The starting design is a helical minibinder of 94 residues with no reliably predicted place on its target, the molybdopterin synthase sulfur carrier subunit from Gammaproteobacteria. All structures and binding effects here are computed, so experiments might show something different.

Target sequence: MTINVLFFAAFKEQLDCAELQIEAATVQTVADLQSMLIAKGDTWNKVLNTPSLLTAVNHTMVDSEYEIKAGDEVAFFPPVTGG

Starting design: SLKEKVILFFKKLSDLFKEADENGKYSEDELEEKIEDLAEEYGKGLSESKKRYLYNQGLLHLYRYEDKGYEKAKELIDEVINDKIDEIYEILKQ

Computed backbone of the complex, before any changes:
Amino acid sequence: MTINVLFFAAFKEQLDCAELQIEAATVQTVADLQSMLIAKGDTWNKVLNTPSLLTAVNHTMVDSEYEIKAGDEVAFFPPVTGG
Amino acid sequence: SLKEKVILFFKKLSDLFKEADENGKYSEDELEEKIEDLAEEYGKGLSESKKRYLYNQGLLHLYRYEDKGYEKAKELIDEVINDKIDEIYEILKQ
């Protein structure tokens, strides 16, 4: 049972990664997922510690305390300053 | 009502992507500006942070539109309207 993790915009390019899958049993919340990904390396640490990064689960914006379930799609993308 | 405005925001978002798909390409910057305009219009009376929340919802769907095309983007927006609108309303109502 997996979670699909997606990266958009500058995150996709900085990580050189558009998508990966995580075993659902290894994480409970968005914060848990972020911590796991941060541990992958220095670039992952820098990108996923971006202040005010945006997170969505199944097409809805969420905060880091949101509980993830098997089959969920989790997207991370950078904040954009309004026009 | 606020809930009706939120529903209209998502419906107008879908209309925007339909227009972009049918009439030729808007640039990503142009679409971002139009989404910000929608968030300002349908978020009237909300705090700046709540308007930003609507705008960020718009950006998520823009990236879906760019990845998967209009038909999938419409499907996902309709799913939000049908299944997630009460949750979004509660967040914005606070």

Problem: The first variant makes N56→M and R64→H in binder helix 3, where neither old residue has dependable contacts. Does this help or harm binding?

Solution: It harms predicted binding, and the starting design stays. The variant has no settled pose either, so contacts cannot explain the loss.

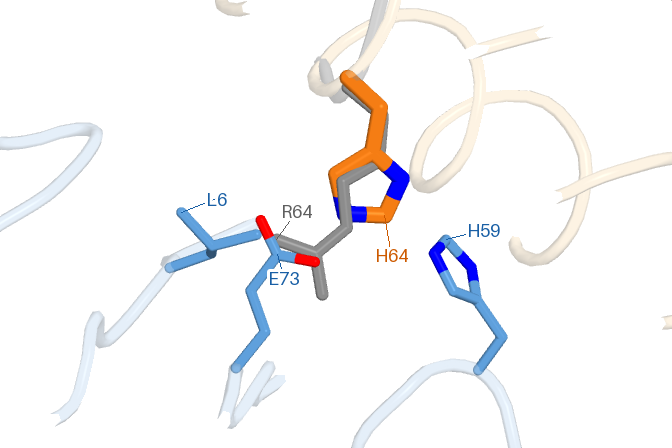
R64→H with the old binder laid onto the new pose, the old side chain gray, the new orange, and target L6, H59 and E73 blue. The close-ups each come from a single predicted structure, whose polar contacts are dashed; the description keeps to bonds found in a majority of the models.

Problem: Take H61→M and D67→E, also in helix 3 and also without assigned contacts. Are they beneficial, detrimental or neutral?

Solution: Highly beneficial in the prediction, and both carry forward. The binder now has a defined pose, with its M61 grazing target H59 and its E67 grazing target F8. Such light contacts hardly explain the gain, and neither edit can claim it alone.

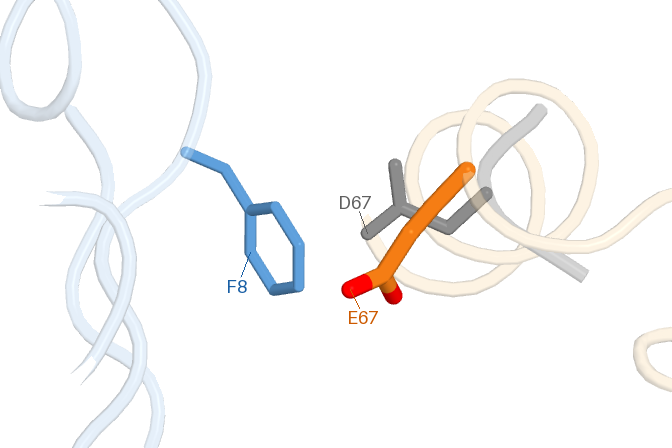
D67→E beside target F8.

Problem: In helix 3, binder Y53 lies against target M61 and hydrogen-bonds to its backbone, while binder R64 rests on target F8 and forms a salt bridge with target E73. Do Y53→V and R64→I leave binding unchanged?

Solution: No, predicted binding falls sharply. V53 only brushes target M61, and I64 only brushes target F8 and H59. The shorter side chains probably lack reach, and a new salt bridge from binder E67 to target K12 does not compensate.

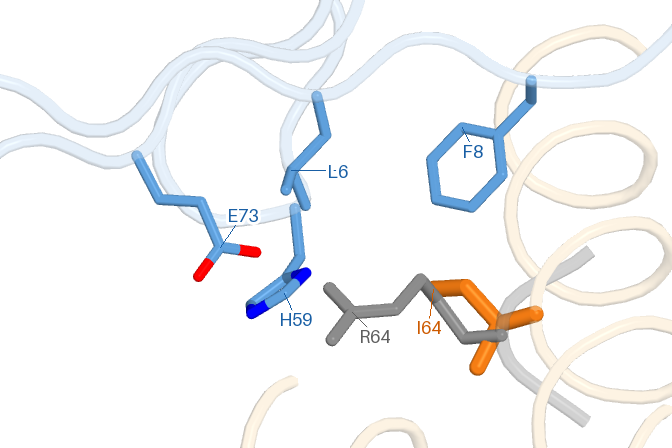
R64→I among target L6, F8, H59 and E73.

Problem: Binder E67 skims target F8, and binder L76, in helix 4, leans on target H59. Do E67→D and L76→Y help or harm?

Solution: They harm predicted binding badly, and the pose becomes uncertain. Aspartate keeps the charge but shortens the reach, while tyrosine adds bulk, so either could be responsible.

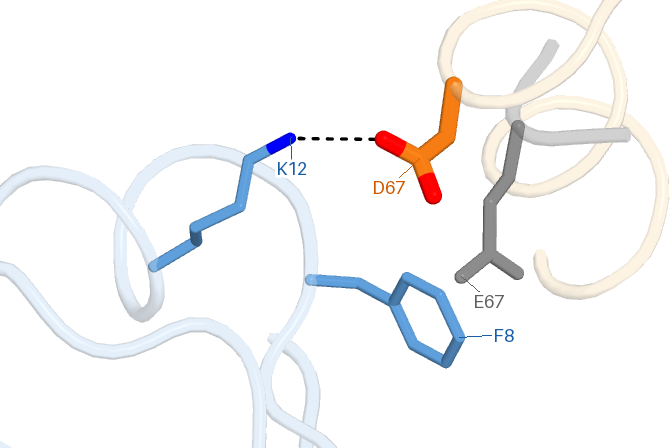
E67→D near target F8 and K12.

Problem: Binder Q57, in helix 3, touches target T60 and M61 and hydrogen-bonds to the latter's backbone. Which label fits Q57→I together with L76→N, beside target H59: beneficial, detrimental or neutral?

Solution: Strongly detrimental, as modelled, with no dependable pose remaining. Isoleucine's side chain cannot hydrogen-bond, and asparagine offers less nonpolar surface than leucine. Both may contribute.

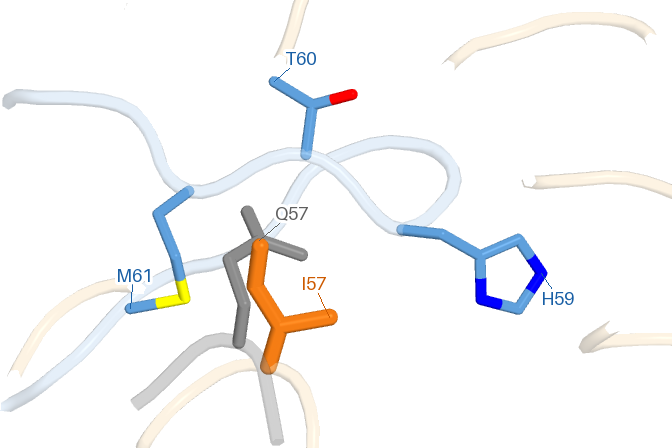
Q57→I alongside target H59, T60 and M61.

Problem: Binder Y63, in helix 3, nestles against target F8, A9 and F77, while binder E79, in helix 4, just reaches target H59. Is binding the same after Y63→L and E79→Q?

Solution: No, computed binding drops steeply, and the binder loses its defined placement. Perhaps leucine cannot replace a flat ring against the two target phenylalanines, though the second edit clouds that inference.

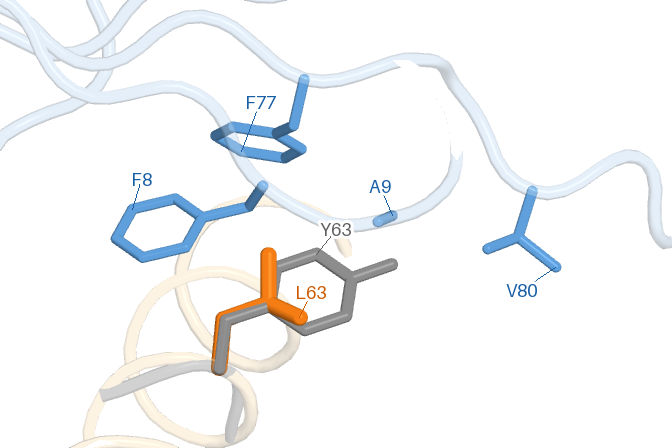
Y63→L with the variant laid onto the earlier design's pose, near target F8, A9, F77 and V80.

Problem: Consider R64→Y and L76→I. The arginine contacts target F8 and pairs with target E73, and the leucine contacts target H59. Does the exchange help or harm?

Solution: It helps predicted binding, and this becomes the best design so far. Y64 fits against target L6, F8, H59 and E73, hydrogen-bonding to the last, while I76 keeps target H59. Binder M61 now presses on target H59, and binder E67 on target F8 and K12, although binder Y55 leaves target V80. Tyrosine plausibly suits this mixed patch, with a ring for nonpolar surface and a hydroxyl for the acid, but the gain belongs to the pair.

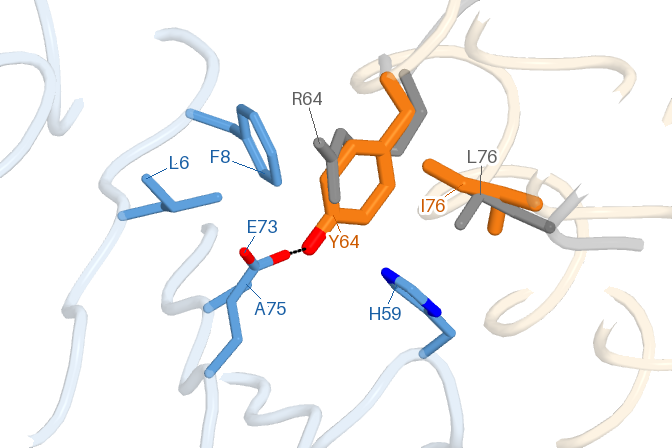
R64→Y and L76→I with target L6, F8, H59, E73 and A75.

Problem: Binder L59, in helix 3, meets target V80, and binder I76 meets target H59. Are L59→F and I76→K beneficial, detrimental or neutral?

Solution: Detrimental, by a wide predicted margin. Both positions keep their partners, and binder E79 settles against target H59. However, binder M61 loses that histidine, and binder K84 loses its hydrogen bond to the backbone of target N58. The added bulk or charge may disturb neighbouring contacts.

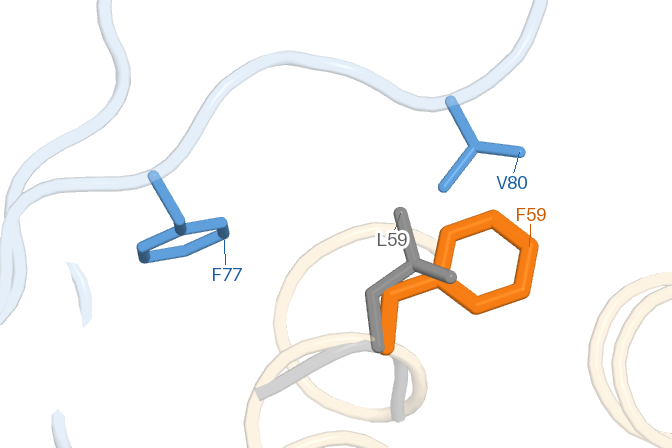
L59→F beside target F77 and V80.

Problem: Binder Q57 hydrogen-bonds to the backbone of target H59 and M61, and binder E67 forms a salt bridge with target K12. Do Q57→L and E67→Q leave binding unchanged?

Solution: No, modelled binding goes down. L57 merely rests on target M61, whose backbone also loses its bond to binder Y53. Q67 still touches target F8 and K12 and bonds to the backbone of target F7, but cannot form the salt bridge. The losses apparently outweigh the gains, which include a bridge from binder K68 to target E19.

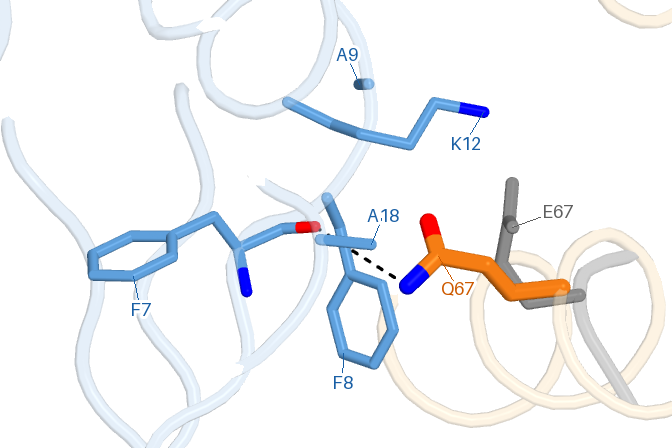
E67→Q among target F7, F8, A9, K12 and A18.

Problem: Binder Y64 spans target L6, F8, H59 and E73, while the binder's own V80, in helix 4, scarcely reaches target H59. Do Y64→L and V80→Y help or harm?

Solution: They do great harm in the prediction. Y80 gains packing with target H59 and T60 and a hydrogen bond to the latter, but L64 keeps only target F8 and H59. Giving up target L6 and E73 may cost more than the new tyrosine supplies.

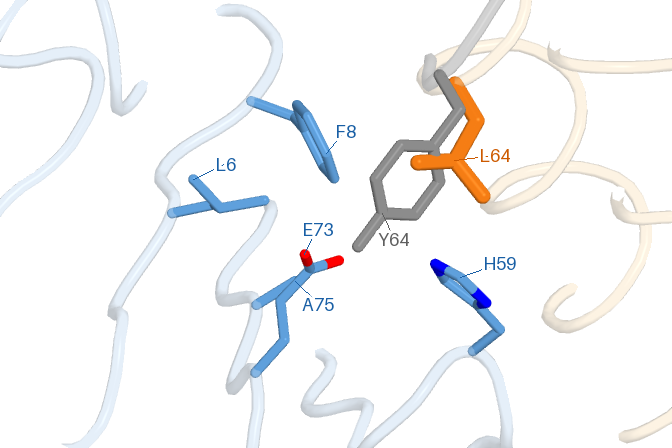
Y64→L facing target L6, F8, H59, E73 and A75.

Problem: Now Y64→M replaces the same ring, and K84→Q replaces the helix 4 lysine bonded to the backbone of target N58. Beneficial, detrimental or neutral?

Solution: Severely detrimental to computed binding. M64 retains only target F8, Q84 bonds to target T60 instead, and binder L60 loses target F8. A flexible nonpolar chain seems a poor substitute for tyrosine, though the changed hydrogen bond may matter too.

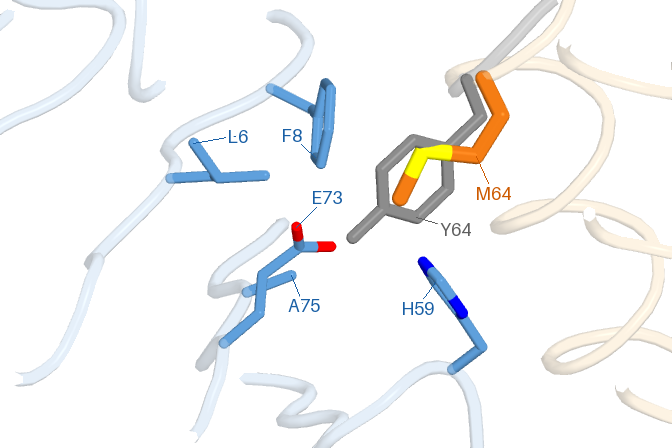
Y64→M with target L6, F8, H59, E73 and A75.

Problem: Binder Q57 bonds to the target backbone at H59 and M61, and binder Y63 covers target F8, A9 and F77. Is binding unchanged by Q57→T and Y63→H?

Solution: Yes, predicted binding is about the same, and the edits are not adopted. T57 hardly reaches target M61, while H63 holds target F8 and F77. Histidine may preserve the useful ring, and the glutamine's hydrogen bonds appear dispensable in this combination.

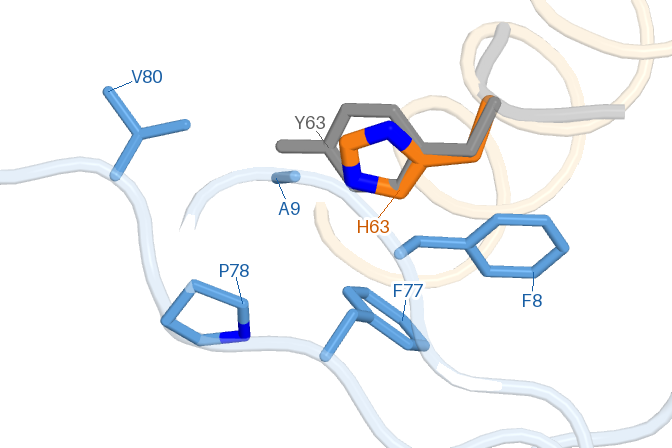
Y63→H near target F8, A9, F77, P78 and V80.

Problem: Binder Y53 contacts target M61, and binder L60, in helix 3, sits amid target F8, A56, H59, M61 and F77. Do Y53→K and L60→V help or harm?

Solution: They harm modelled binding. K53 finds no lasting partner, and V60 loses target F8 and H59. Binder Y64 gains target F77 but stops packing against target L6 and E73. The smaller valine probably underfills the centre, and losing the ring at 53 may add to the cost.

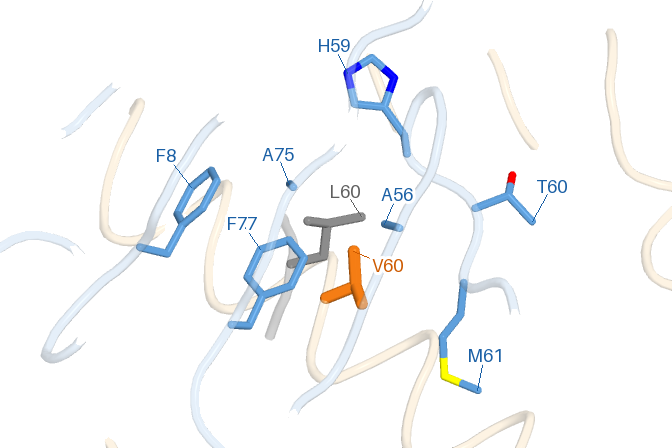
L60→V amid target F8, A56, H59, M61 and F77.

Problem: Binder E32, in helix 2, lightly touches target V80, and binder Y53 has both packing and a backbone hydrogen bond with target M61. Are E32→F and Y53→W beneficial, detrimental or neutral?

Solution: Beneficial in the prediction, and both enter the best design so far. F32 lies against target V80, and W53 covers target T60 and M61 without the old hydrogen bond. Broader nonpolar contact is the likely reason, though the two contributions cannot be separated.

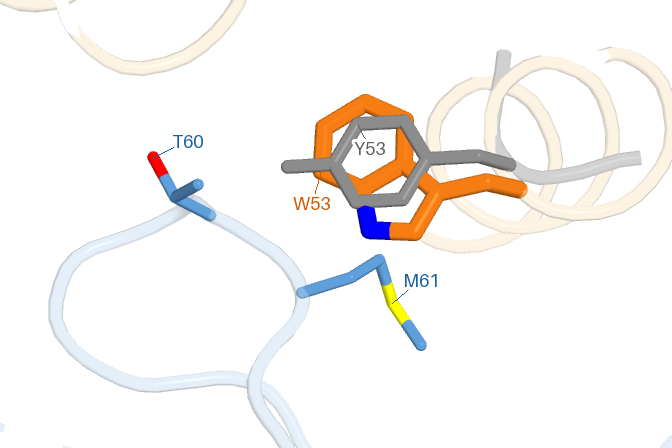
Y53→W beside target T60 and M61.

Problem: Binder Y63 rests on target F8, A9 and F77, while binder K84 touches target N58 and bonds to its backbone. Does binding stay level with Y63→K and K84→H?

Solution: No, it is predicted to fall a long way. K63 keeps target F8 and F77, but H84 only grazes target N58 and T60. Burying a charge among nonpolar residues and losing the backbone bond are both plausible costs.

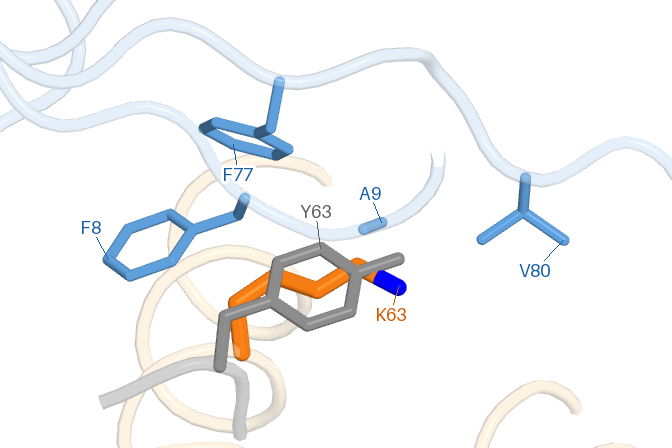
Y63→K near target F8, A9, F77 and V80.

Problem: Binder N56 tucks against target L54 and M61, and binder Y64 bonds to target E73 while covering target L6, F8 and H59. Do N56→Y and Y64→H help or harm?

Solution: They greatly harm expected binding, leaving no trustworthy pose. Tyrosine may crowd position 56, or histidine may fall short of target E73, but there are no contacts to check either idea against.

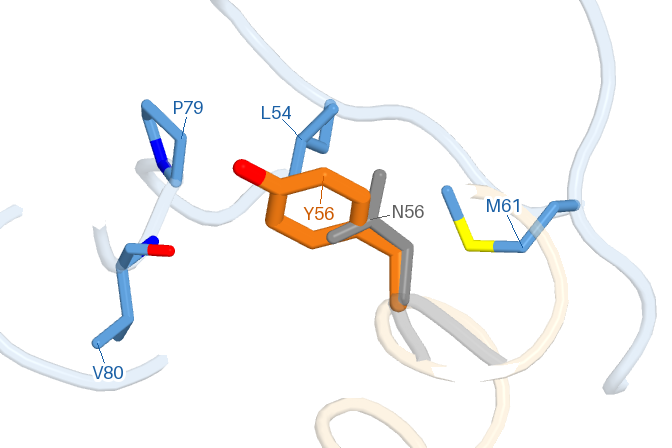
N56→Y with the variant laid onto the earlier design's pose, near target L54, M61, P79 and V80.

Problem: Binder I76 leans on target H59, and binder K84 reaches the backbone of target N58. Are I76→L and K84→N beneficial, detrimental or neutral?

Solution: Detrimental, as computed. L76 keeps target H59, N84 bonds to target T60 instead of N58, and binder Y64 loses its packing against target E73. Asparagine may be too short to stand in for lysine, though the change of shape at 76 could also count.

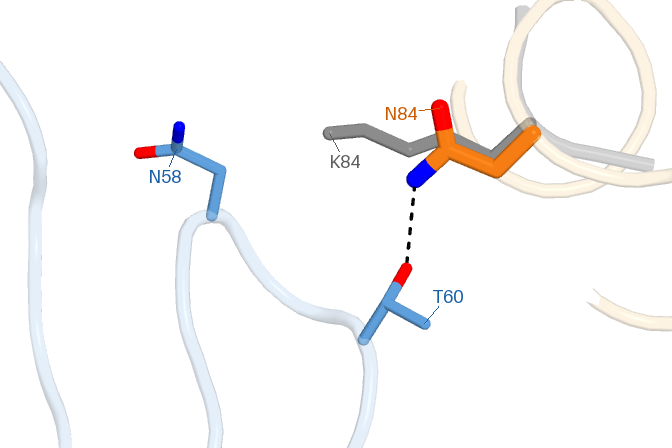
K84→N beside target N58 and T60.

The best design overall carries E32→F, Y53→W, H61→M, R64→Y, D67→E and L76→I. It has a confidently modelled interface and is predicted to bind far better than the start.

Final design: SLKEKVILFFKKLSDLFKEADENGKYSEDELFEKIEDLAEEYGKGLSESKKRWLYNQGLLMLYYYEEKGYEKAKEIIDEVINDKIDEIYEILKQ

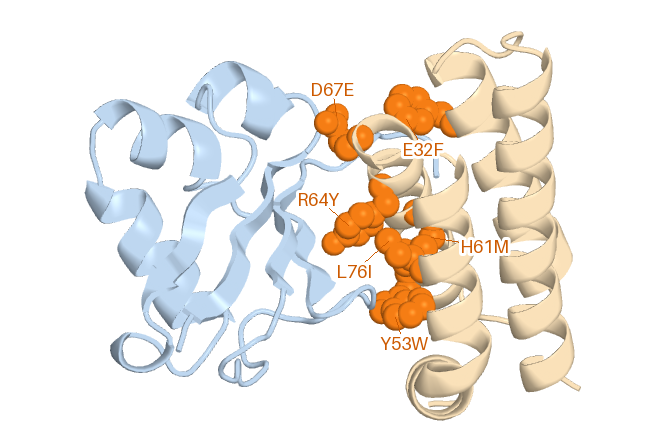
The whole final complex, with the target pale blue, the binder pale orange and the side chains that differ from the start as orange spheres.

What does this target want from a binder? The predictions favor a helix 3 that lays nonpolar and aromatic side chains across the target's strands. Binder L60 fills the centre, and binder Y64 covers target L6, F8 and H59 while bonding to target E73. Position 63 seems to need a ring against target F8 and F77, with histidine tolerated in place of tyrosine. Around this core, the favored design places large aromatics at 32 and 53 against target V80 and M61 respectively, and nonpolar chains at 61 and 76 against target H59. Long charged side chains serve the edges, with binder E67 reaching target K12 and binder K84 the backbone of target N58. Positions 56 and 57 stay polar.

The predictions disfavor small or charged replacements at 53, more bulk at 56 or 59, aliphatic chains at 57, 63 or 64, histidine at 64, and lysine at 63. They also disfavor shortening 60, 67 or 84, neutralizing 67, and putting polar or bulky residues at 76. Because the edits come in pairs, each of these single-position preferences remains an inference.